# Nanobody replacements against an MmcQ/YjbR family protein

The target was an MmcQ/YjbR family DNA-binding protein from Carnobacterium.

Target sequence: MNIASRQAFLTAEGKKLAGAKVALKEEWGSMAFTVGDKLYALMGENKDGKEIITVKGLPEDNERLREDFHSVTYGYYMNKTHWISIDLSTTELEDGHILVLLKKSYHLIVEKLPKKIQKELQNTKEMN

Starting nanobody (VHH), numbered sequentially along the chain: EVQLVESGGGLVQAGGSLRLSCVASGISISDILLAWYRQPPGNERDWVATITPDKTSYADSVKGRFTVSRDNAKNTLYLQMNSLEPEDTATYYCWDLEDGIWGQGTLVTVSS

Computed backbone of the complex, before any changes:
């Protein structure tokens, strides 16, 4: 399992979500995944040099994931209640599971966007 | 709703010091990435400094002169600016990564 291939997979899938953008933020050295100009994931190195992806989740889900998987820790750079970080070298979580968590993060962010923006995202999805 | 309110700007002579404050509401700053940016008159917004829970980073132009810090009890981000130069003249903004929100900014003018 290649970290770079996993990063490319998550970047590609992250870009497919309606209204999503994935871009390098050189100031922080991280790939920012956004929708409606709000962050739904951040991918890059933590302070120990580990390649991670940080995503939003429900607090109870986040707690269970951290308990179940050594690869899942408190969100780096983010609120520790609402965000988790996933070590991309993990063999505990498959690519598909990480993608489910990425998509859950996207949807949690979209739910908080203005209703006008949410409707515009729905129209884009229906046209695809 | 998340708000960031900058303060502490003003007029200062070259070589002087100022401390800027950014008070956050609607979000806890204790565990998140925060940054200071500045916009010199007639120019684009430039990165100044970043603070994370465990480290700080600085643009080369301010390294050694500026120090970013936070007070979690007051939910406030600070920028200590020492040895100010006329080139530091700008409107200074704080910014939070989680919400992508800018404050209104605080003007710093450094006279020669």
């Amino acid at each position: 399992m290649n970290i770079a291939s996993r990063q490319a997979f998550l970047t590609a899938e992250g870009k497919k979500l309606a209204g999503a953008k994935v871009a390098l933020k050189e100031e922080w050295g991280s790939m920012a995944f956004t929708v409606g100009d709000k962050l739904y994931a951040l991918m890059g190195e933590n302070k120990d040099g580990k390649e991670i992806i940080t995503v939003k989740g429900l607090p109870e889900d986040n707690e269970r994931l951290r308990e179940d998987f050594h690869s899942v820790t408190y969100g780096y750079y983010m609120n520790k209640t609402h965000w988790i970080s996933i070590d991309l070298s993990t063999t505990e979580l498959e690519d598909g599971h990480i993608l489910v968590l990425l998509k859950k993060s996207y949807h949690l962010i979209v739910e908080k966007l203005p209703k006008k923006i949410q409707k515009e995202l729905q129209n884009t999805k229906e046209m695809n | 709703e998340v708000q960031l309110v900058e303060s502490g700007g003003g007029l200062v002579q070259a070589g002087g010091s100022l401390r800027l404050s950014c008070v956050a509401s609607g979000i806890s700053i204790s565990d998140i990435l925060l940054a200071w940016y500045r916009q010199p008159p007639g120019n684009e917004r430039d990165w100044v400094a970043t603070i994370t829970p465990d480290k700080t980073s600085y643009a080369d132009s301010v390294k050694g002169r500026f120090t970013v810090s936070r007070d979690n009890a007051k939910n406030t981000l600070y920028l200590q600016m020492n040895s100010l130069e006329p080139e530091d003249t700008a409107t200074y903004y704080c910014w939070d990564l989680e919400d992508g929100i800018w404050g209104q900014g605080t003007l710093v003018t450094v006279s020669s």

All structures and binding outcomes here were computed, and none was measured in an experiment.

## Trial 1: L97->R

The binder's L97, in CDR3, lay against target W28, L39 and M78. Replacing it with arginine was predicted to boost binding greatly, and this design became the parent.

R97 kept W28 and L39, left M78 and reached target L42. Binder T52 gained a hydrogen bond to target Y77, and binder E98 gained contact with target M78 and a hydrogen bond to the backbone of N79. Binder Y37 and W47, both in the framework, lost hold of target E27. Arginine's long, flexible stem may have fitted along the hydrophobic side chains while letting neighbouring residues settle more favourably.

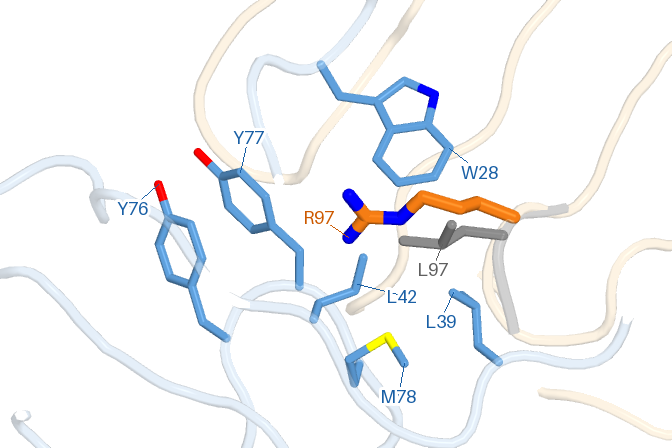
L97->R beside target W28, L39, L42, Y76, Y77 and M78, with the old side chain in gray, the new one in orange and target residues in blue. Here and below, any dashes link polar atoms that lie close in one sampled model; the text counts only contacts that most of the models share.

## Trial 2: D54->E

In CDR2, binder D54 touched target K47 and Y77 and formed a hydrogen bond with the latter. With glutamate in its place, the modelled interaction got weaker, so the parent stayed.

E54 made the same contacts. Binder W47 returned to target E27, but binder D31 lost its backbone hydrogen bond to target M78. Since the charge was unchanged, the extra methylene probably mattered, perhaps by nudging the binder out of position.

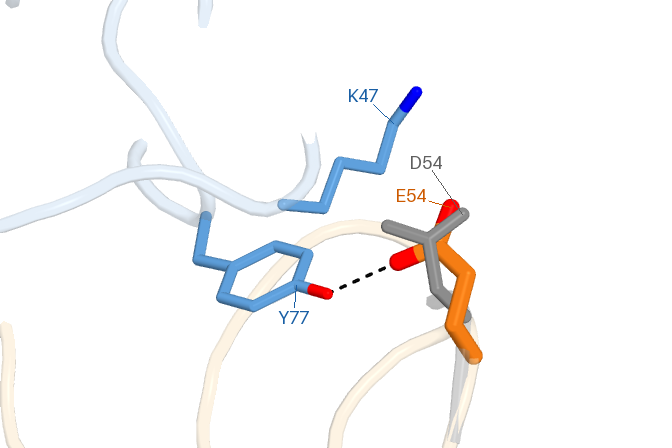
D54->E with target K47 and Y77.

## Trial 3: D54->G

Glycine next replaced binder D54, removing the side chain that met target K47 and Y77. Predicted binding fell sharply, and D54 was retained.

No reliable bound arrangement emerged, so there were no new contacts to interpret. Losing the carboxylate and loosening the CDR2 backbone could both have contributed.

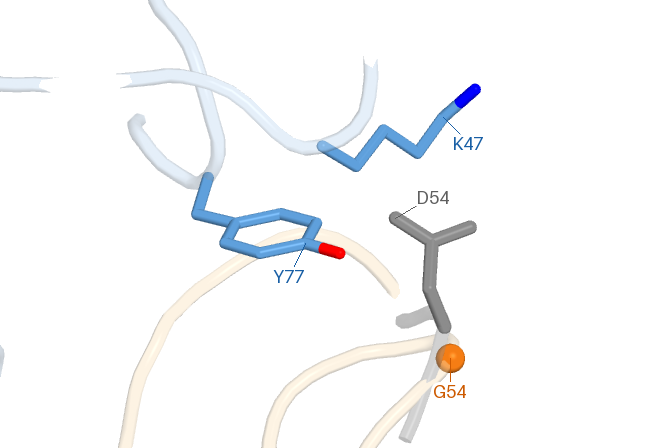
D54->G near target K47 and Y77.

## Trial 4: D99->Y

Binder D99, in CDR3, used its backbone to form a hydrogen bond with target K38. Tyrosine here was predicted to diminish binding and was not carried forward.

Y99 preserved that bond and added nothing, so the contacts did not explain the decline. Aspartate may have supported the loop's shape or offered a longer-range attraction to the lysine.

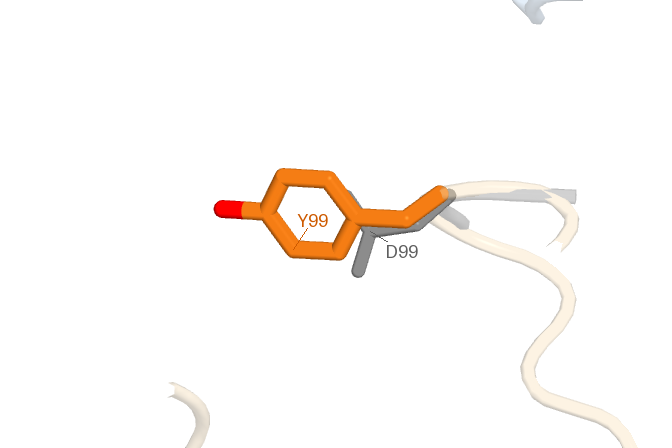
D99->Y, with no target residue close enough to be drawn.

## Trial 5: E98->Y

Binder E98, also in CDR3, rested against target M78, N79 and W83, with hydrogen bonds to W83 and the N79 backbone. Its replacement by tyrosine made the modelled interaction much weaker. The parent was unchanged.

The variant could not be placed on the target with confidence. A rigid aromatic ring was probably a poor substitute for a slender side chain whose polar tip could reach the target's backbone.

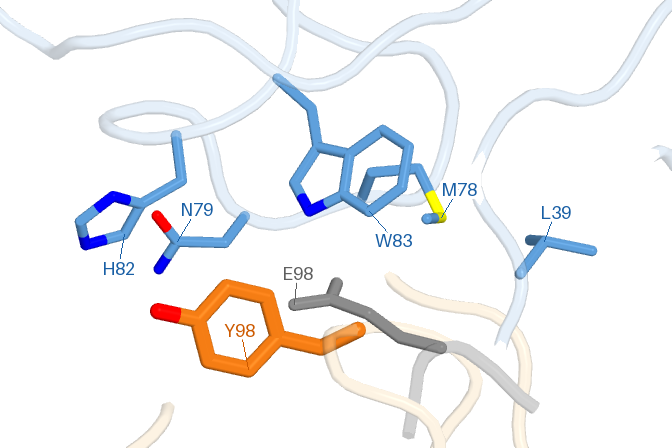
E98->Y among target L39, M78, N79, H82 and W83.

## Trial 6: G100->W

The CDR3 residue G100 only grazed target K38. Putting tryptophan there was predicted to boost binding, and the new parent carried both R97 and W100.

W100 spread across target K25, W28, T34, D37, K38 and L39, while binder W47 regained target E27. The likely benefit came from placing a side chain against surface that glycine had left uncovered, including L39 and the hydrocarbon stem of K38.

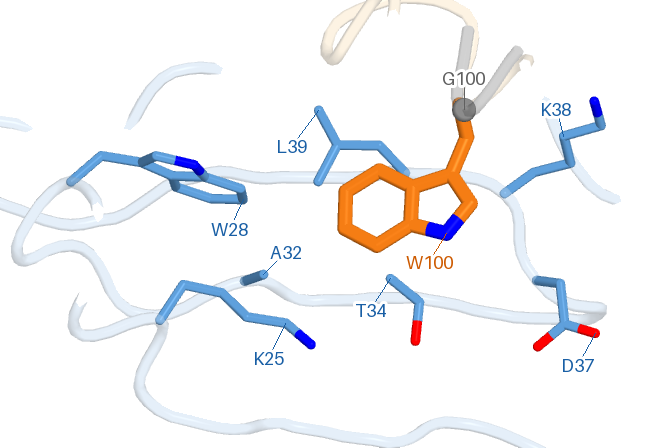
G100->W with target K25, W28, A32, T34, D37, K38 and L39.

## Trial 7: S28->D

Binder S28, in CDR1, had no consistent contact with the target. Changing it to aspartate left predicted binding essentially unchanged, and serine stayed in the parent.

D28 found no lasting partner either. The position presumably lay too far from the interface for the added charge to matter.

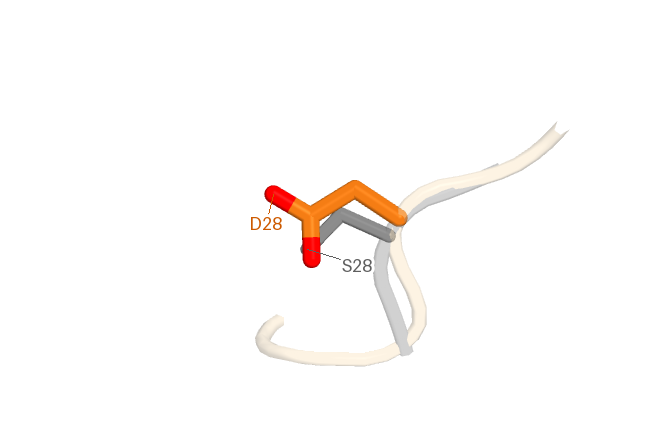
S28->D, with no target residue within drawing range.

## Trial 8: P53->F

Binder P53 sat in CDR2 against target Y77. When it became phenylalanine, the modelled interaction got far weaker, and the replacement was dropped.

F53 still touched Y77, and binder L33 gained a backbone hydrogen bond to that residue. However, L33 lost target W28 and binder D54 lost target K47. Proline's compact, constrained ring may have held the CDR2 turn in a shape that phenylalanine could not maintain.

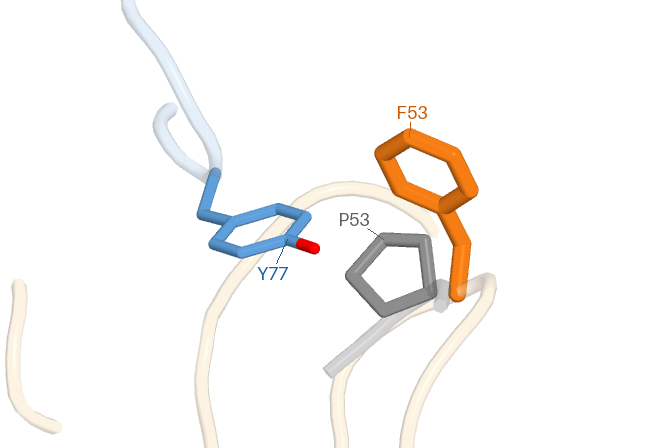
P53->F next to target Y77.

## Trial 9: I32->F

In CDR1, binder I32 leaned on target Y77 and M78. Phenylalanine was predicted to diminish binding, so isoleucine remained.

F32 kept M78 but exchanged Y77 for N79, and binder D54 again lost target K47. Both side chains were hydrophobic, which suggested a problem of shape, with the larger, flat ring fitting less well beside M78.

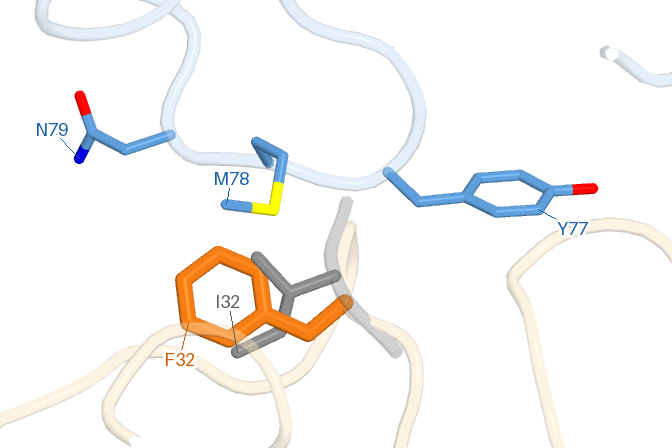
I32->F with target Y77, M78 and N79.

## Trial 10: D54->T

Threonine was tried in place of binder D54, which still touched target K47 and Y77 and hydrogen-bonded to Y77. A large drop in predicted binding followed, leaving the parent as it was.

T54 retained the hydrogen bond and the K47 contact but no longer nestled against Y77. Together with the glutamate result, this suggested that neither a hydrogen bond nor a negative charge was enough alone. Aspartate offered both on a short side chain.

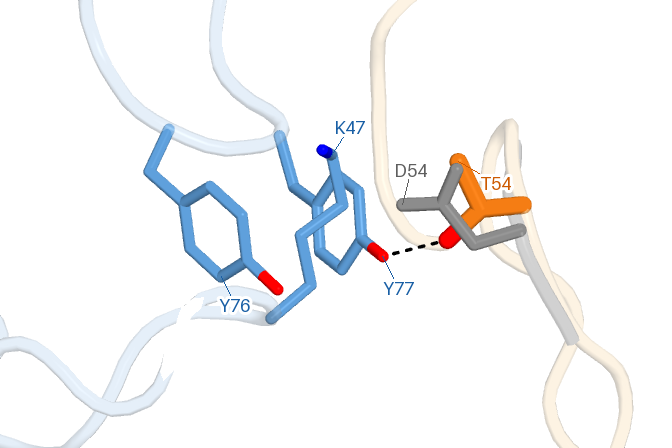
D54->T beside target K47, Y76 and Y77.

## Trial 11: I101->H

Binder I101, in CDR3, made only glancing contact with target K38. Histidine at this position was predicted to diminish binding greatly and was not kept.

H101 brushed K38 just as lightly. Binder T52 lost its hydrogen bond to target Y77, while binder L33 gained one through its backbone. These small shifts hardly explained so large an effect. Isoleucine may have been supporting the binder's own CDR3 structure.

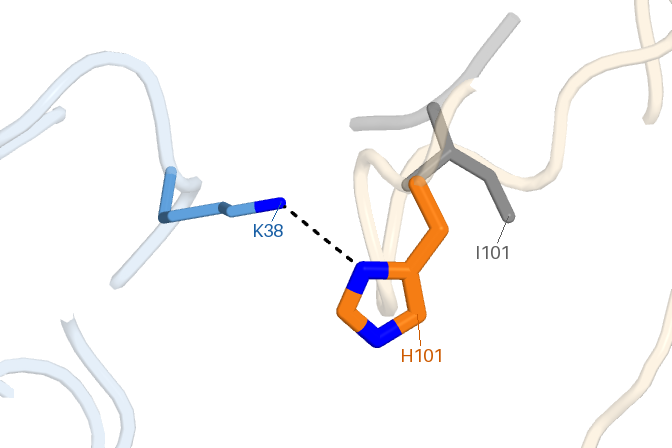
I101->H near target K38.

## Trial 12: E98->Q and W100->Q

Two CDR3 residues became glutamine together. Binder E98 had touched target M78, N79 and W83 and hydrogen-bonded to the N79 backbone, while binder W100 had covered target K25, W28, T34, D37, K38 and L39. The modelled interaction got stronger, and the design with R97, Q98 and Q100 became the parent.

Q98 kept M78, W83 and the hydrogen bond, though it no longer lay against N79. Q100 touched only K38 and L39. Binder L33 lost target W28, and binder W47 lost target E27. A smaller footprint was therefore compatible with better predicted binding. Glutamine's amide, which can donate as well as accept hydrogen bonds, may have suited the N79 backbone, or position 100 may have gained from shedding bulk. Neither replacement was tested alone, so neither could be credited.

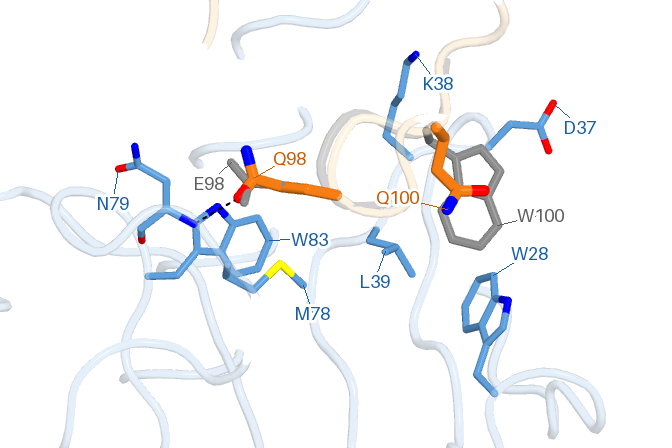
E98->Q and W100->Q with target W28, D37, K38, L39, M78, N79 and W83.

## Trial 13: W95->S

Binder W95, at the base of CDR3, lay against target W28. Exchanging it for serine weakened the modelled interaction severely, and the parent kept tryptophan.

The prediction gave no dependable binding position. Serine was probably too small and polar to replace the contact between aromatic rings, and it may also have left CDR3 poorly supported.

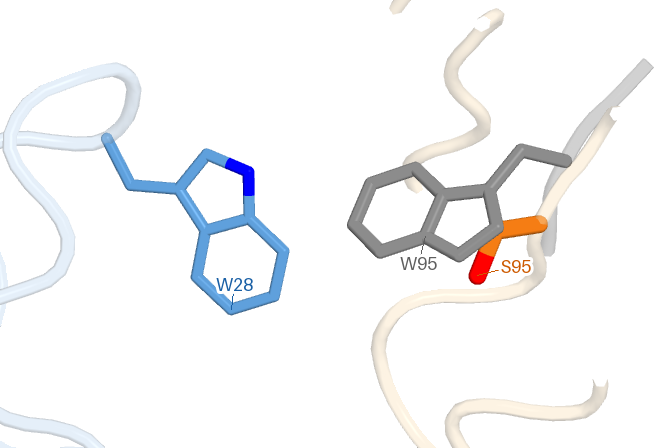
W95->S beside target W28.

## Trial 14: D54->Y

Binder D54, with its contacts to target K47 and Y77 and its hydrogen bond to Y77, was replaced by tyrosine. Predicted binding was much diminished, so aspartate stayed.

Y54 touched both target residues but lost the hydrogen bond. Binder L33 picked up contact with Y77, evidently without compensating. As with the earlier replacements here, the site appeared to favour a short carboxylate near the lysine and the tyrosine.

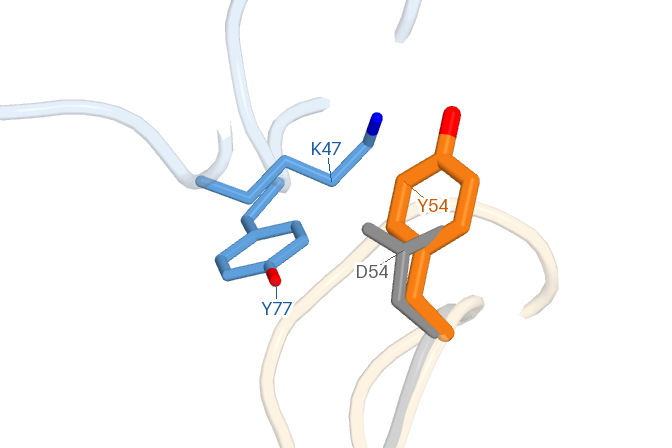
D54->Y with target K47 and Y77.

## Trial 15: D31->E and Q98->V

Binder D31, in CDR1, lay against target K80 in a salt bridge and shared a backbone hydrogen bond with target M78. Binder Q98 touched target M78 and W83 and hydrogen-bonded to the N79 backbone. With glutamate at 31 and valine at 98, the modelled interaction got far weaker, and neither was adopted.

The complex had no trustworthy predicted arrangement. Valine lacked a side-chain group for hydrogen bonding, and the longer glutamate might have disturbed the pairing with K80, but their effects could not be separated.

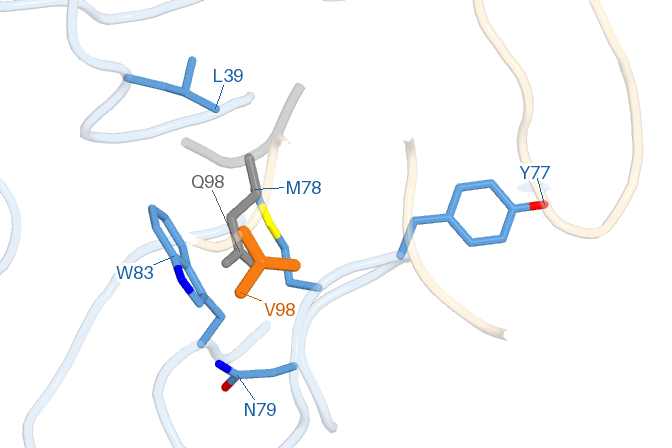
Q98->V among target L39, Y77, M78, N79 and W83.

## Trial 16: D31->G and I101->H

This trial put glycine in place of binder D31, which held target K80 and the M78 backbone, and histidine in place of binder I101, which skimmed target K38. The pair was predicted to diminish binding, and the parent stood.

G31 lost the salt bridge and the backbone hydrogen bond, keeping only faint contact with target Y77 and M78. H101 had no persistent partner, while binder I32 regained target Y77. The lost D31 interactions were a plausible cost, but I101->H had already been unfavourable alone. Because that trial used a different parent, the milder decline here did not show that glycine helped.

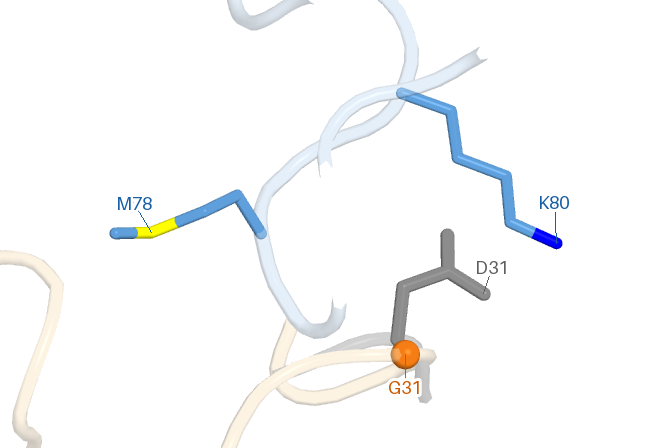
D31->G near target M78 and K80.

## Trial 17: R97->Y

Binder R97 now touched target W28 and L42. Replacing it with tyrosine was predicted to diminish binding substantially, so arginine was retained.

Y97 kept L42 but left W28 for target Y76 and Y77. Binder L33 gained target W28 and Y77, and binder D31 traded its backbone bond with target M78 for a hydrogen bond to the K80 backbone. In CDR2, T52 lost its hydrogen bond to target Y77 and P53 lost contact with it. The stiff ring seemed to rearrange an interface that the flexible arginine had accommodated.

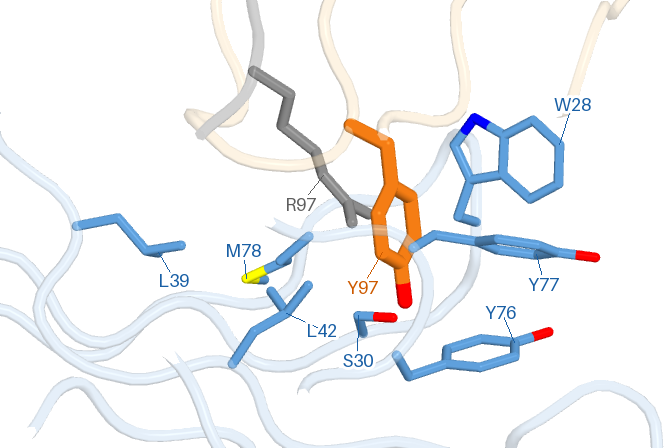
R97->Y with target W28, S30, L39, L42, Y76, Y77 and M78.

## The final design

The best design was the parent from trial 12, which differed from the start by L97->R, E98->Q and G100->Q. Its predicted binding was far stronger than the starting nanobody's, and its interface was modelled with confidence.

Final sequence: EVQLVESGGGLVQAGGSLRLSCVASGISISDILLAWYRQPPGNERDWVATITPDKTSYADSVKGRFTVSRDNAKNTLYLQMNSLEPEDTATYYCWDRQDQIWGQGTLVTVSS

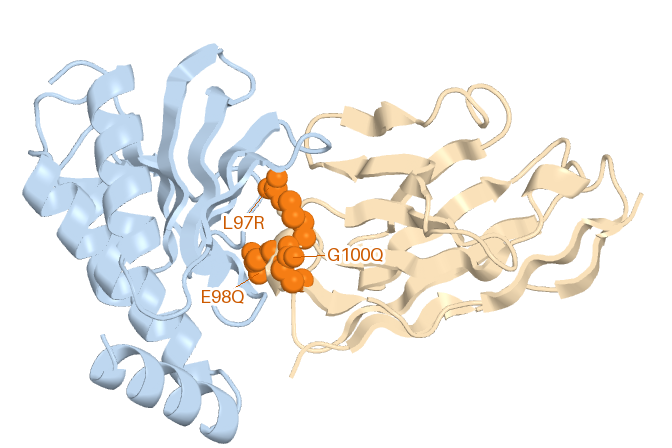
The whole final complex, with the target in pale blue, the binder in pale orange and the side chains that differ from the start as orange spheres.

## What this target wants from a binder

In CDR3, the predictions favoured an aromatic W95 against target W28 and a long, flexible R97 reaching target W28 and L42. Position 98 suited a slender polar side chain that lay on target M78 and W83 and hydrogen-bonded to the N79 backbone. Position 100 benefited from a side chain reaching target K38 and L39. The best design had glutamine at both, although that pair was only assessed together. Binder D99, whose backbone bonded to target K38, and I101 were best left alone.

In CDR2, the predictions favoured T52, P53 and D54 gathered around target Y77, with the short acidic D54 also meeting target K47. In CDR1, they favoured the branched hydrophobic I32 on target M78. Binder D31 paired with target K80 and the M78 backbone, though it was never changed alone.

The predictions argued against new aromatic rings at binder positions 32, 53, 54, 97, 98 and 99, against serine at 95 or histidine at 101, and against every tested substitute for D54. A broader footprint did not reliably mean stronger modelled binding, and the best design did without framework contacts to target E27.